Client: The target is a bacterial toxin: MIANLLEVNQIKLSIQSKKNEVINFLEKLNAILCDNDFNADTDIILIRKKKKKEEEPFSTPYTLLDLDYDVSDVINRLKELTLEEYAETLIDKDDLNPPLLFVFGKELKEKQIYVKVKVKGNRRKHVLCVSFHYAKEKMSFPYA

The starting nanobody is: EVQLVESGGGLVQAGGSLRLSCVASGIDYNLKAMAWYRQPPGNERDWVATIFGEYIFYADSVKGRFTVSRDNAKNTLYLQMNSLEPEDTATYYCWDLIREIWGQGTLVTVSS

Backbone model:
Amino acid sequence: MIANLLEVNQIKLSIQSKKNEVINFLEKLNAILCDNDFNADTDIILIRKKKKKEEEPFSTPYTLLDLDYDVSDVINRLKELTLEEYAETLIDKDDLNPPLLFVFGKELKEKQIYVKVKVKGNRRKHVLCVSFHYAKEKMSFPYA
Amino acid sequence: EVQLVESGGGLVQAGGSLRLSCVASGIDYNLKAMAWYRQPPGNERDWVATIFGEYIFYADSVKGRFTVSRDNAKNTLYLQMNSLEPEDTATYYCWDLIREIWGQGTLVTVSS
């Protein structure tokens, strides 16, 4: 019996998107966030995933509490994302059909914030912010 | 702006084969994150396959029969379809996962 076979399914699959692809993503992201009809209750979802105790300082709930951030603060930081802050593009191994996940690193004072975000939806697009937390390891930026 | 143009569709008998092409045009693009979808007559689009970096994933209904490949020199994504069945009848689309754009589609009809 192979009890640990599922550990392979946790491997992130990553590519480096080209500059114009990241710029295109940022334009789509800001088209939603800066729309005159933007509604934070429907147009953005912020995932607040808890982590194990030793990784808790690198979780979204912990980070938001430590920063005293609400959703509006997160929205403002997402509006500020730049090409130079881009790190990588990910696909969820368990969901091969969705829009891709874009990873950015945002410097806030003396700490680096790991931001993982995508744009979802068919007719009405919305922002899904999957991660907004202190980075566990130093991030690299291919276009900095 | 990238544009995607599919071709290679047509009428084929069950058990036959077709090779679809998706040509990407535009400046400074790559084929690292692409997918094939199909839309059977009167139905929603169904996922067929995804290529992401060096990884390729297939829907269960096409595994072993369909093969995705790419030729970066020609900016072309391919779908080799073997052992075709009438249920494979659909308009086939390529999809750019990064830019989220569709091609125009190419019709595949598999007769019994």

Where do they meet?

Consultant: All structures and outcomes here are in silico predictions from a model's assessment of the interface, not measurements. The toxin offers a hydrophobic patch around Leu13, Ile15, Ile91 and Leu100, beside a polar helix bearing Asn20, Glu21, Asn24 and Lys28. The nanobody's CDR2 covers the patch, and CDR3 meets the helix.

Client: What happens with nanobody substitutions Phe52 to Ala and Glu100 to Phe?

Consultant: Phe52, in CDR2, sits on the patch; Glu100, in CDR3, grazes toxin Lys28 and Lys125. The mutant ranks far lower. It has no reliable placement, plausibly because alanine leaves a cavity, though both substitutions may contribute.

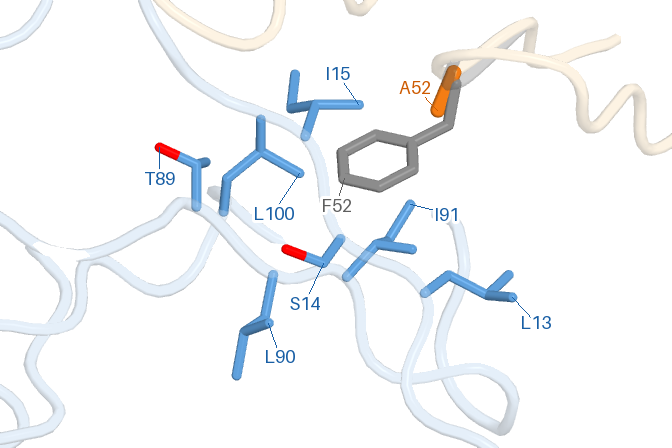
Phe52 to Ala on the earlier complex, with the old side chain gray, the new orange, and toxin residues, including Ile15 and Ile91, blue. Only one of the repeated predictions is pictured each time, with dashes for its possible hydrogen bonds; the text goes by what most predictions agree on, which may be fewer bonds.

Client: And Phe52 to Val with Phe57 to Tyr?

Consultant: While Phe52 covers the patch, Phe57 touches toxin Leu13 and Leu96. Predicted affinity is much lower. No dependable complex emerges; valine may be too short, but its effect isn't isolated.

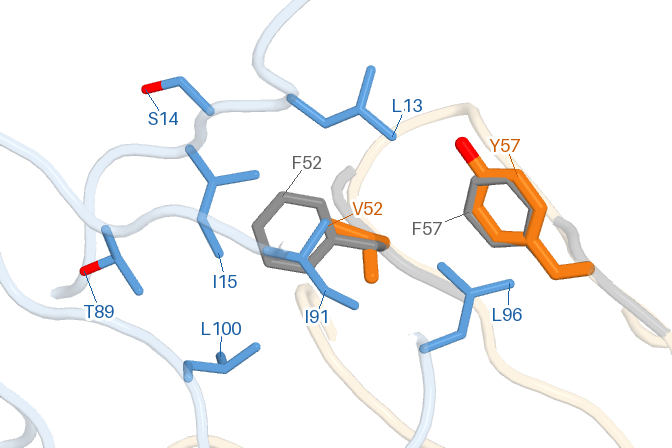
Phe52 to Val and Phe57 to Tyr, overlaid on the earlier complex near toxin Leu13 and Leu96.

Client: What about Tyr55 to Phe?

Consultant: This CDR2 tyrosine rests against toxin Leu13. The ranking hardly moves. Phenylalanine keeps that contact, suggesting the hydroxyl is dispensable.

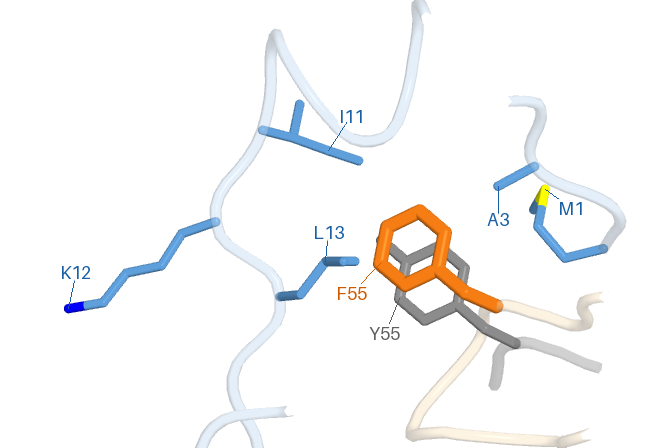
Tyr55 to Phe beside toxin Leu13.

Client: Lys32 to Met with Thr50 to Val?

Consultant: Lys32, in CDR1, leans on toxin Ile15; Thr50, in CDR2, skims Ile91 and Leu96. The predicted effect is neutral. Both replacements preserve those contacts, and a new salt bridge from binder Glu100 to toxin Lys28 brings no evident gain.

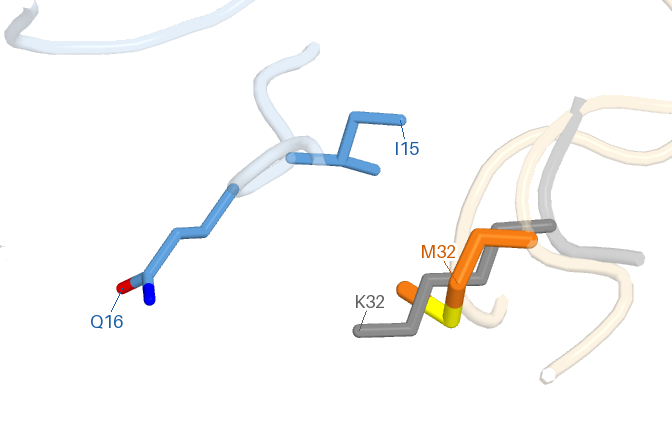
Lys32 to Met near toxin Ile15 and Gln16.

Client: Tyr55 to Met with Phe57 to Val?

Consultant: Both rings touch toxin Leu13, and Phe57 also reaches Leu96. This mutant ranks about the same. Met55 meets toxin Ile91, Val57 makes no lasting contact, and framework Trp47 loses toxin Leu96, so neither ring seems essential.

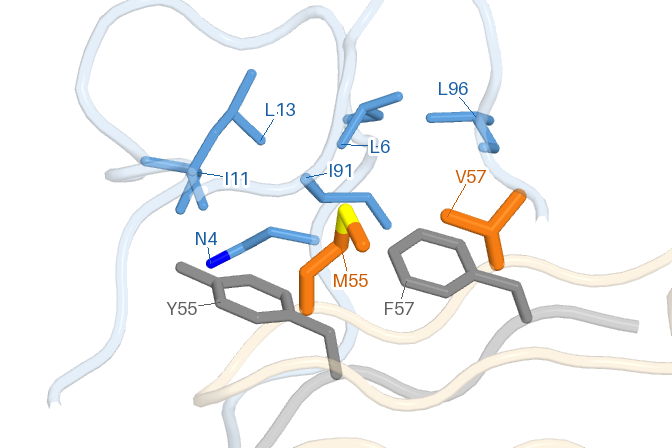
Tyr55 to Met and Phe57 to Val near toxin Leu13, Ile91 and Leu96.

Client: What does Glu100 to Phe do alone?

Consultant: The glutamate lies just within reach of toxin Lys28 and Lys125. The modelled interaction gets weaker. The new contacts are uncertain, but an acid probably suits those lysines better than a ring does.

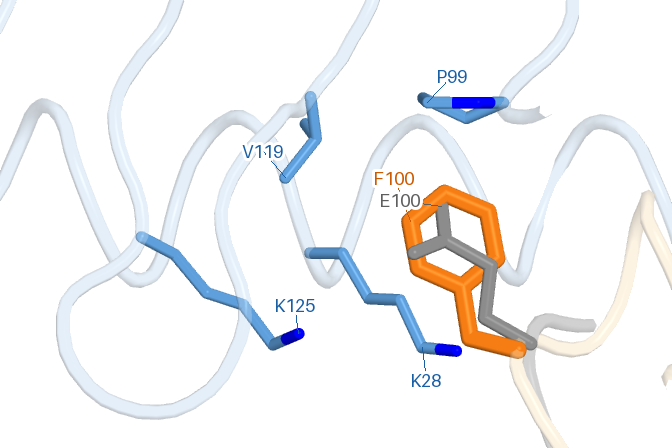
Glu100 to Phe near toxin Lys28 and Lys125.

Client: And Arg99 to Trp?

Consultant: This CDR3 arginine forms a salt bridge with toxin Glu21, a hydrogen bond to Asn20 and a backbone hydrogen bond to Lys28. The mutant ranks higher, becoming the best design so far. Tryptophan lies against toxin Asn20, Glu21 and Asn24, while binder Glu100 pairs with Lys28. Broad packing along the helix apparently outweighs the lost polar bonds.

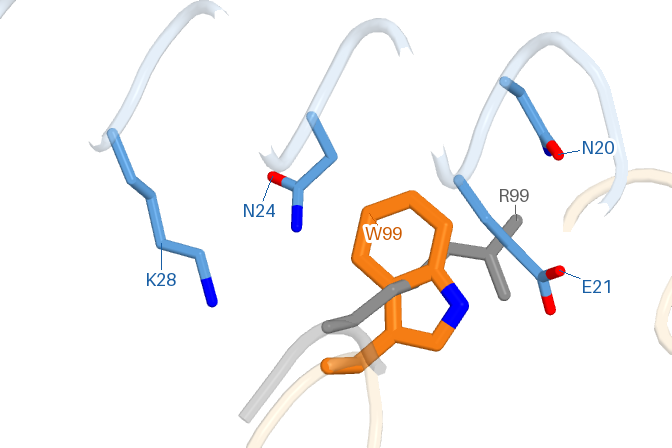
Arg99 to Trp beside toxin Asn20, Glu21 and Asn24.

Client: Keeping Trp99, what about Phe52 to Tyr?

Consultant: Phe52 nestles among toxin Leu13, Ile15, Ile91 and Leu100. The predicted effect is strongly negative. The nanobody has no convincing placement, perhaps because this snug, greasy site cannot accommodate a hydroxyl.

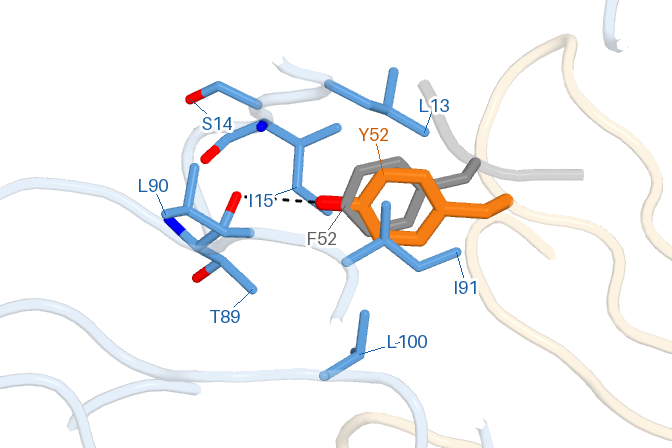
Phe52 to Tyr among toxin Leu13, Ile15 and Ile91.

Client: Asp28 to Tyr?

Consultant: Asp28, in CDR1, forms a salt bridge with toxin Lys18. Predicted affinity is lower. Tyrosine makes a backbone hydrogen bond to Lys18 instead, probably a poor exchange for the charge pair.

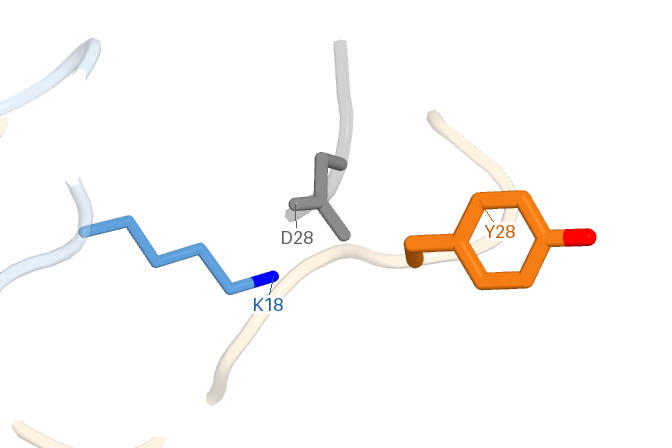
Asp28 to Tyr beside toxin Lys18.

Client: Tyr55 to Arg with Tyr58 to Arg?

Consultant: Tyr55 touches toxin Leu13; Tyr58, also in CDR2, has no consistent partner. The ranking is essentially unchanged. Arg55 lies against toxin Ile11 and Leu13, perhaps using its hydrocarbon stem in place of the ring. Arg58 stays unengaged, and binder Phe57 loses Leu13.

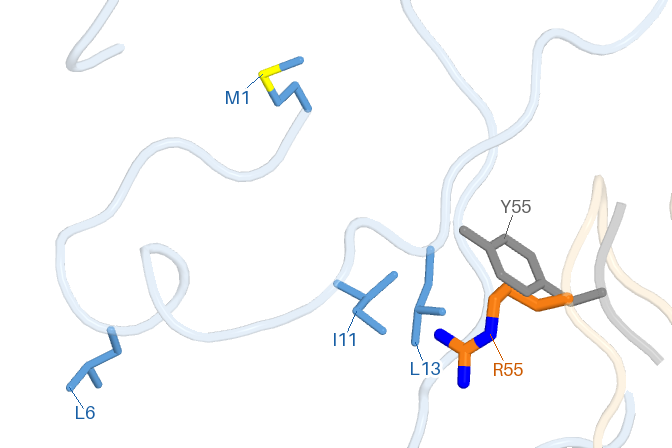
Tyr55 to Arg near toxin Ile11 and Leu13.

Client: Phe52 to Met with Glu54 to Asp?

Consultant: Phe52 fills the patch, whereas nearby Glu54 has no stable toxin contact. The modelled interaction gets much weaker. No trustworthy arrangement results; losing the flat ring is the likelier cause, though Asp54 could contribute.

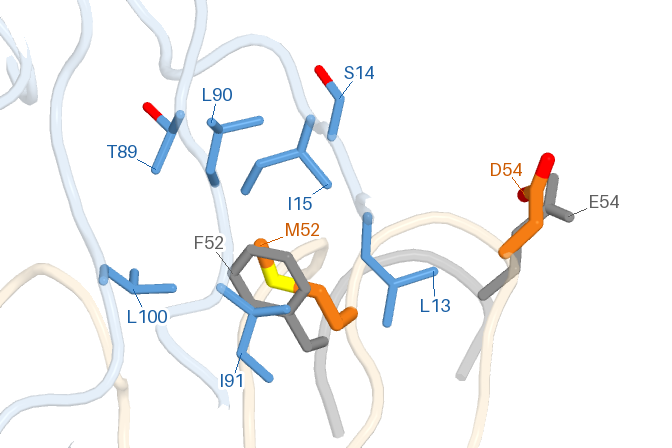
Phe52 to Met and Glu54 to Asp, with toxin Leu13, Ile15 and Ile91.

Client: Thr50 to Asn with Leu97 to Ile?

Consultant: Thr50 brushes toxin Leu96, and Leu97, in CDR3, contacts toxin Leu100. This pair ranks lower. Asn50 hydrogen-bonds to the Leu96 backbone and Ile97 adds toxin Pro98, but binder Phe57 loses Leu13 and Leu96. That lost packing may outweigh the gains.

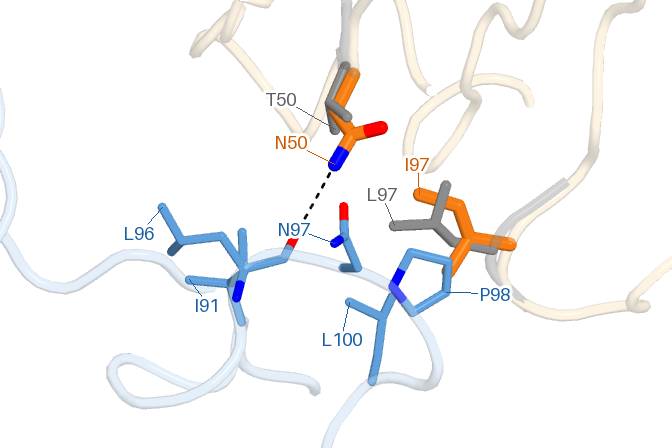
Thr50 to Asn and Leu97 to Ile near toxin Leu96, Pro98 and Leu100.

Client: Ile27 to Lys with Ile98 to Tyr?

Consultant: Ile27, in CDR1, has a backbone hydrogen bond to toxin Asn20; Ile98, in CDR3, touches Glu21 and Leu100. Predicted affinity is higher, making this the best design so far. Tyr98 hydrogen-bonds to toxin Ser17, packs against Glu21, Leu100 and Phe102, and makes backbone hydrogen bonds to Asn24 and Lys28. Lys27 has no steady partner, and binder Asp28 loses its salt bridge. Tyrosine plausibly helps by spanning hydrophobic and polar surfaces, but neither substitution is tested alone.

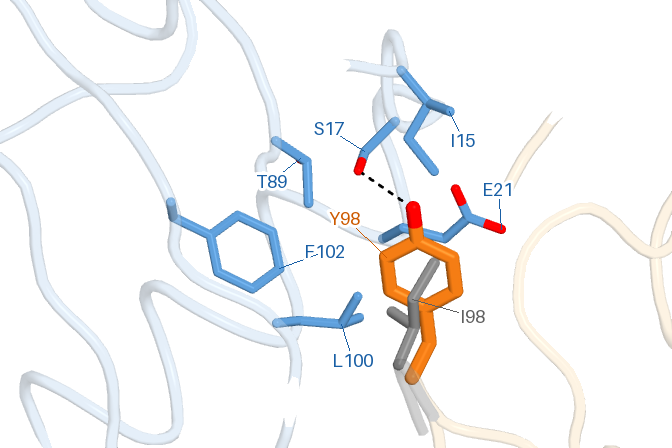
Ile98 to Tyr near toxin Ser17, Glu21 and Phe102.

Client: Carrying both forward, what about Phe52 to Met with Glu100 to Asp?

Consultant: Phe52 now also touches toxin Thr89, and Glu100 forms salt bridges with Lys28 and Lys125. The mutant ranks far lower. It cannot be placed reliably; methionine may fit the patch poorly, and the shorter acid may miss the lysines.

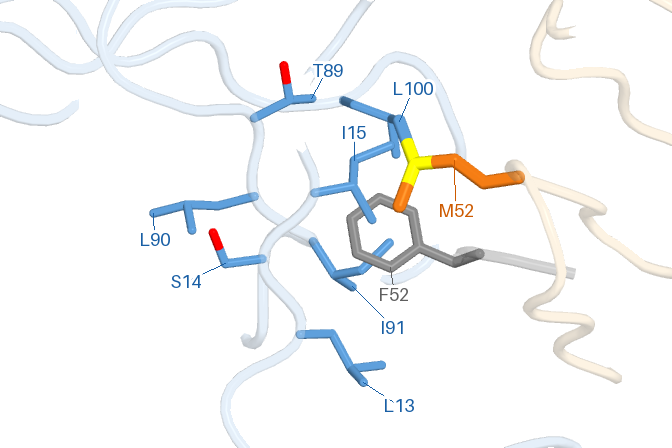
Phe52 to Met among toxin Ile15, Thr89 and Ile91.

Client: Lys32 to Asn with Phe57 to Trp?

Consultant: Here Lys32 only skims toxin Ile15 and Gln16, while Phe57 contacts Leu13 and Ile91. The predicted effect is positive, and both join the best design so far. Asn32 hydrogen-bonds to toxin Glu21, Trp57 keeps the ring's contacts and adds Lys93, and framework Tyr37 gains a hydrogen bond to toxin Asn97. The added bonds, the larger ring or both could be responsible.

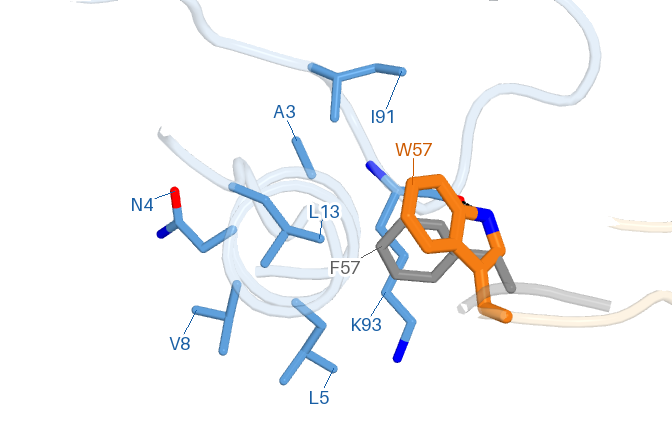
Phe57 to Trp near toxin Leu13, Ile91 and Lys93.

Client: Asp28 to Gly with Tyr55 to Phe?

Consultant: Asp28 now makes a backbone hydrogen bond to toxin Asn20, and Tyr55 touches Leu13 and Ile15. Predicted affinity holds steady, so neither substitution is kept. Those contacts all persist, suggesting that neither the acid nor the hydroxyl is needed here.

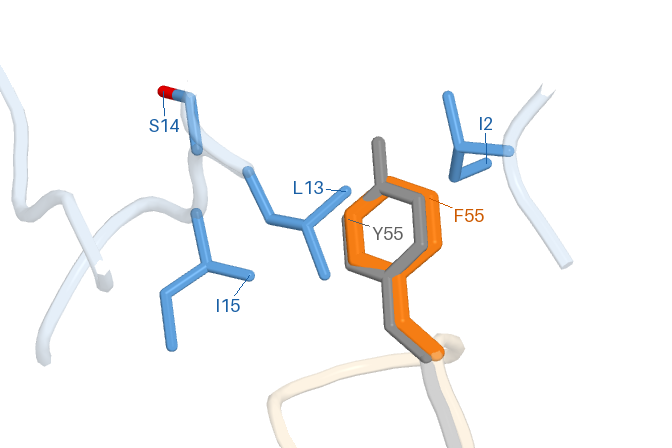
Tyr55 to Phe beside toxin Leu13 and Ile15.

Client: Which design is best overall?

Consultant: It combines Ile27 to Lys, Lys32 to Asn, Phe57 to Trp, Ile98 to Tyr and Arg99 to Trp, and ranks far higher than the start: EVQLVESGGGLVQAGGSLRLSCVASGKDYNLNAMAWYRQPPGNERDWVATIFGEYIWYADSVKGRFTVSRDNAKNTLYLQMNSLEPEDTATYYCWDLYWEIWGQGTLVTVSS

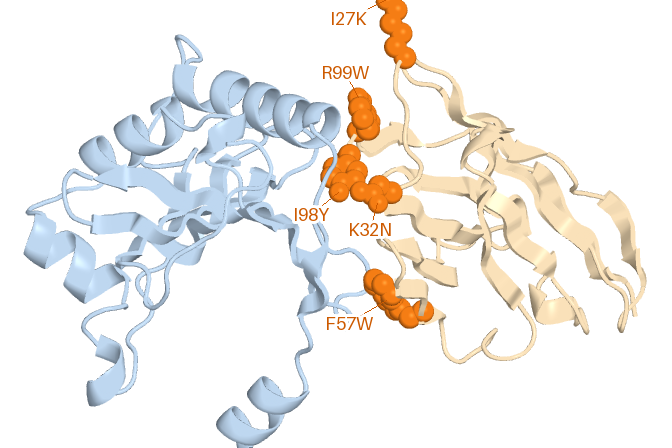
The final complex, with the toxin pale blue, the nanobody pale orange and the changed side chains as orange spheres.

Client: So what does this toxin want from a binder?

Consultant: Above all, the predictions favor Phe52 on the hydrophobic patch. Along the helix they favor a broad ring at binder position 99 and Glu100 facing the toxin's lysines. They also favor Tyr98 between patch and helix, a small hydrogen-bonding Asn32 and a large aromatic Trp57, although each arrives with a second substitution. Binder position 55 tolerates varied side chains with some hydrocarbon surface.

They argue against replacing Phe52, even with tyrosine, putting phenylalanine at binder position 100, trading a salt-bridged Asp28 for tyrosine, or combining Asn50 with Ile97.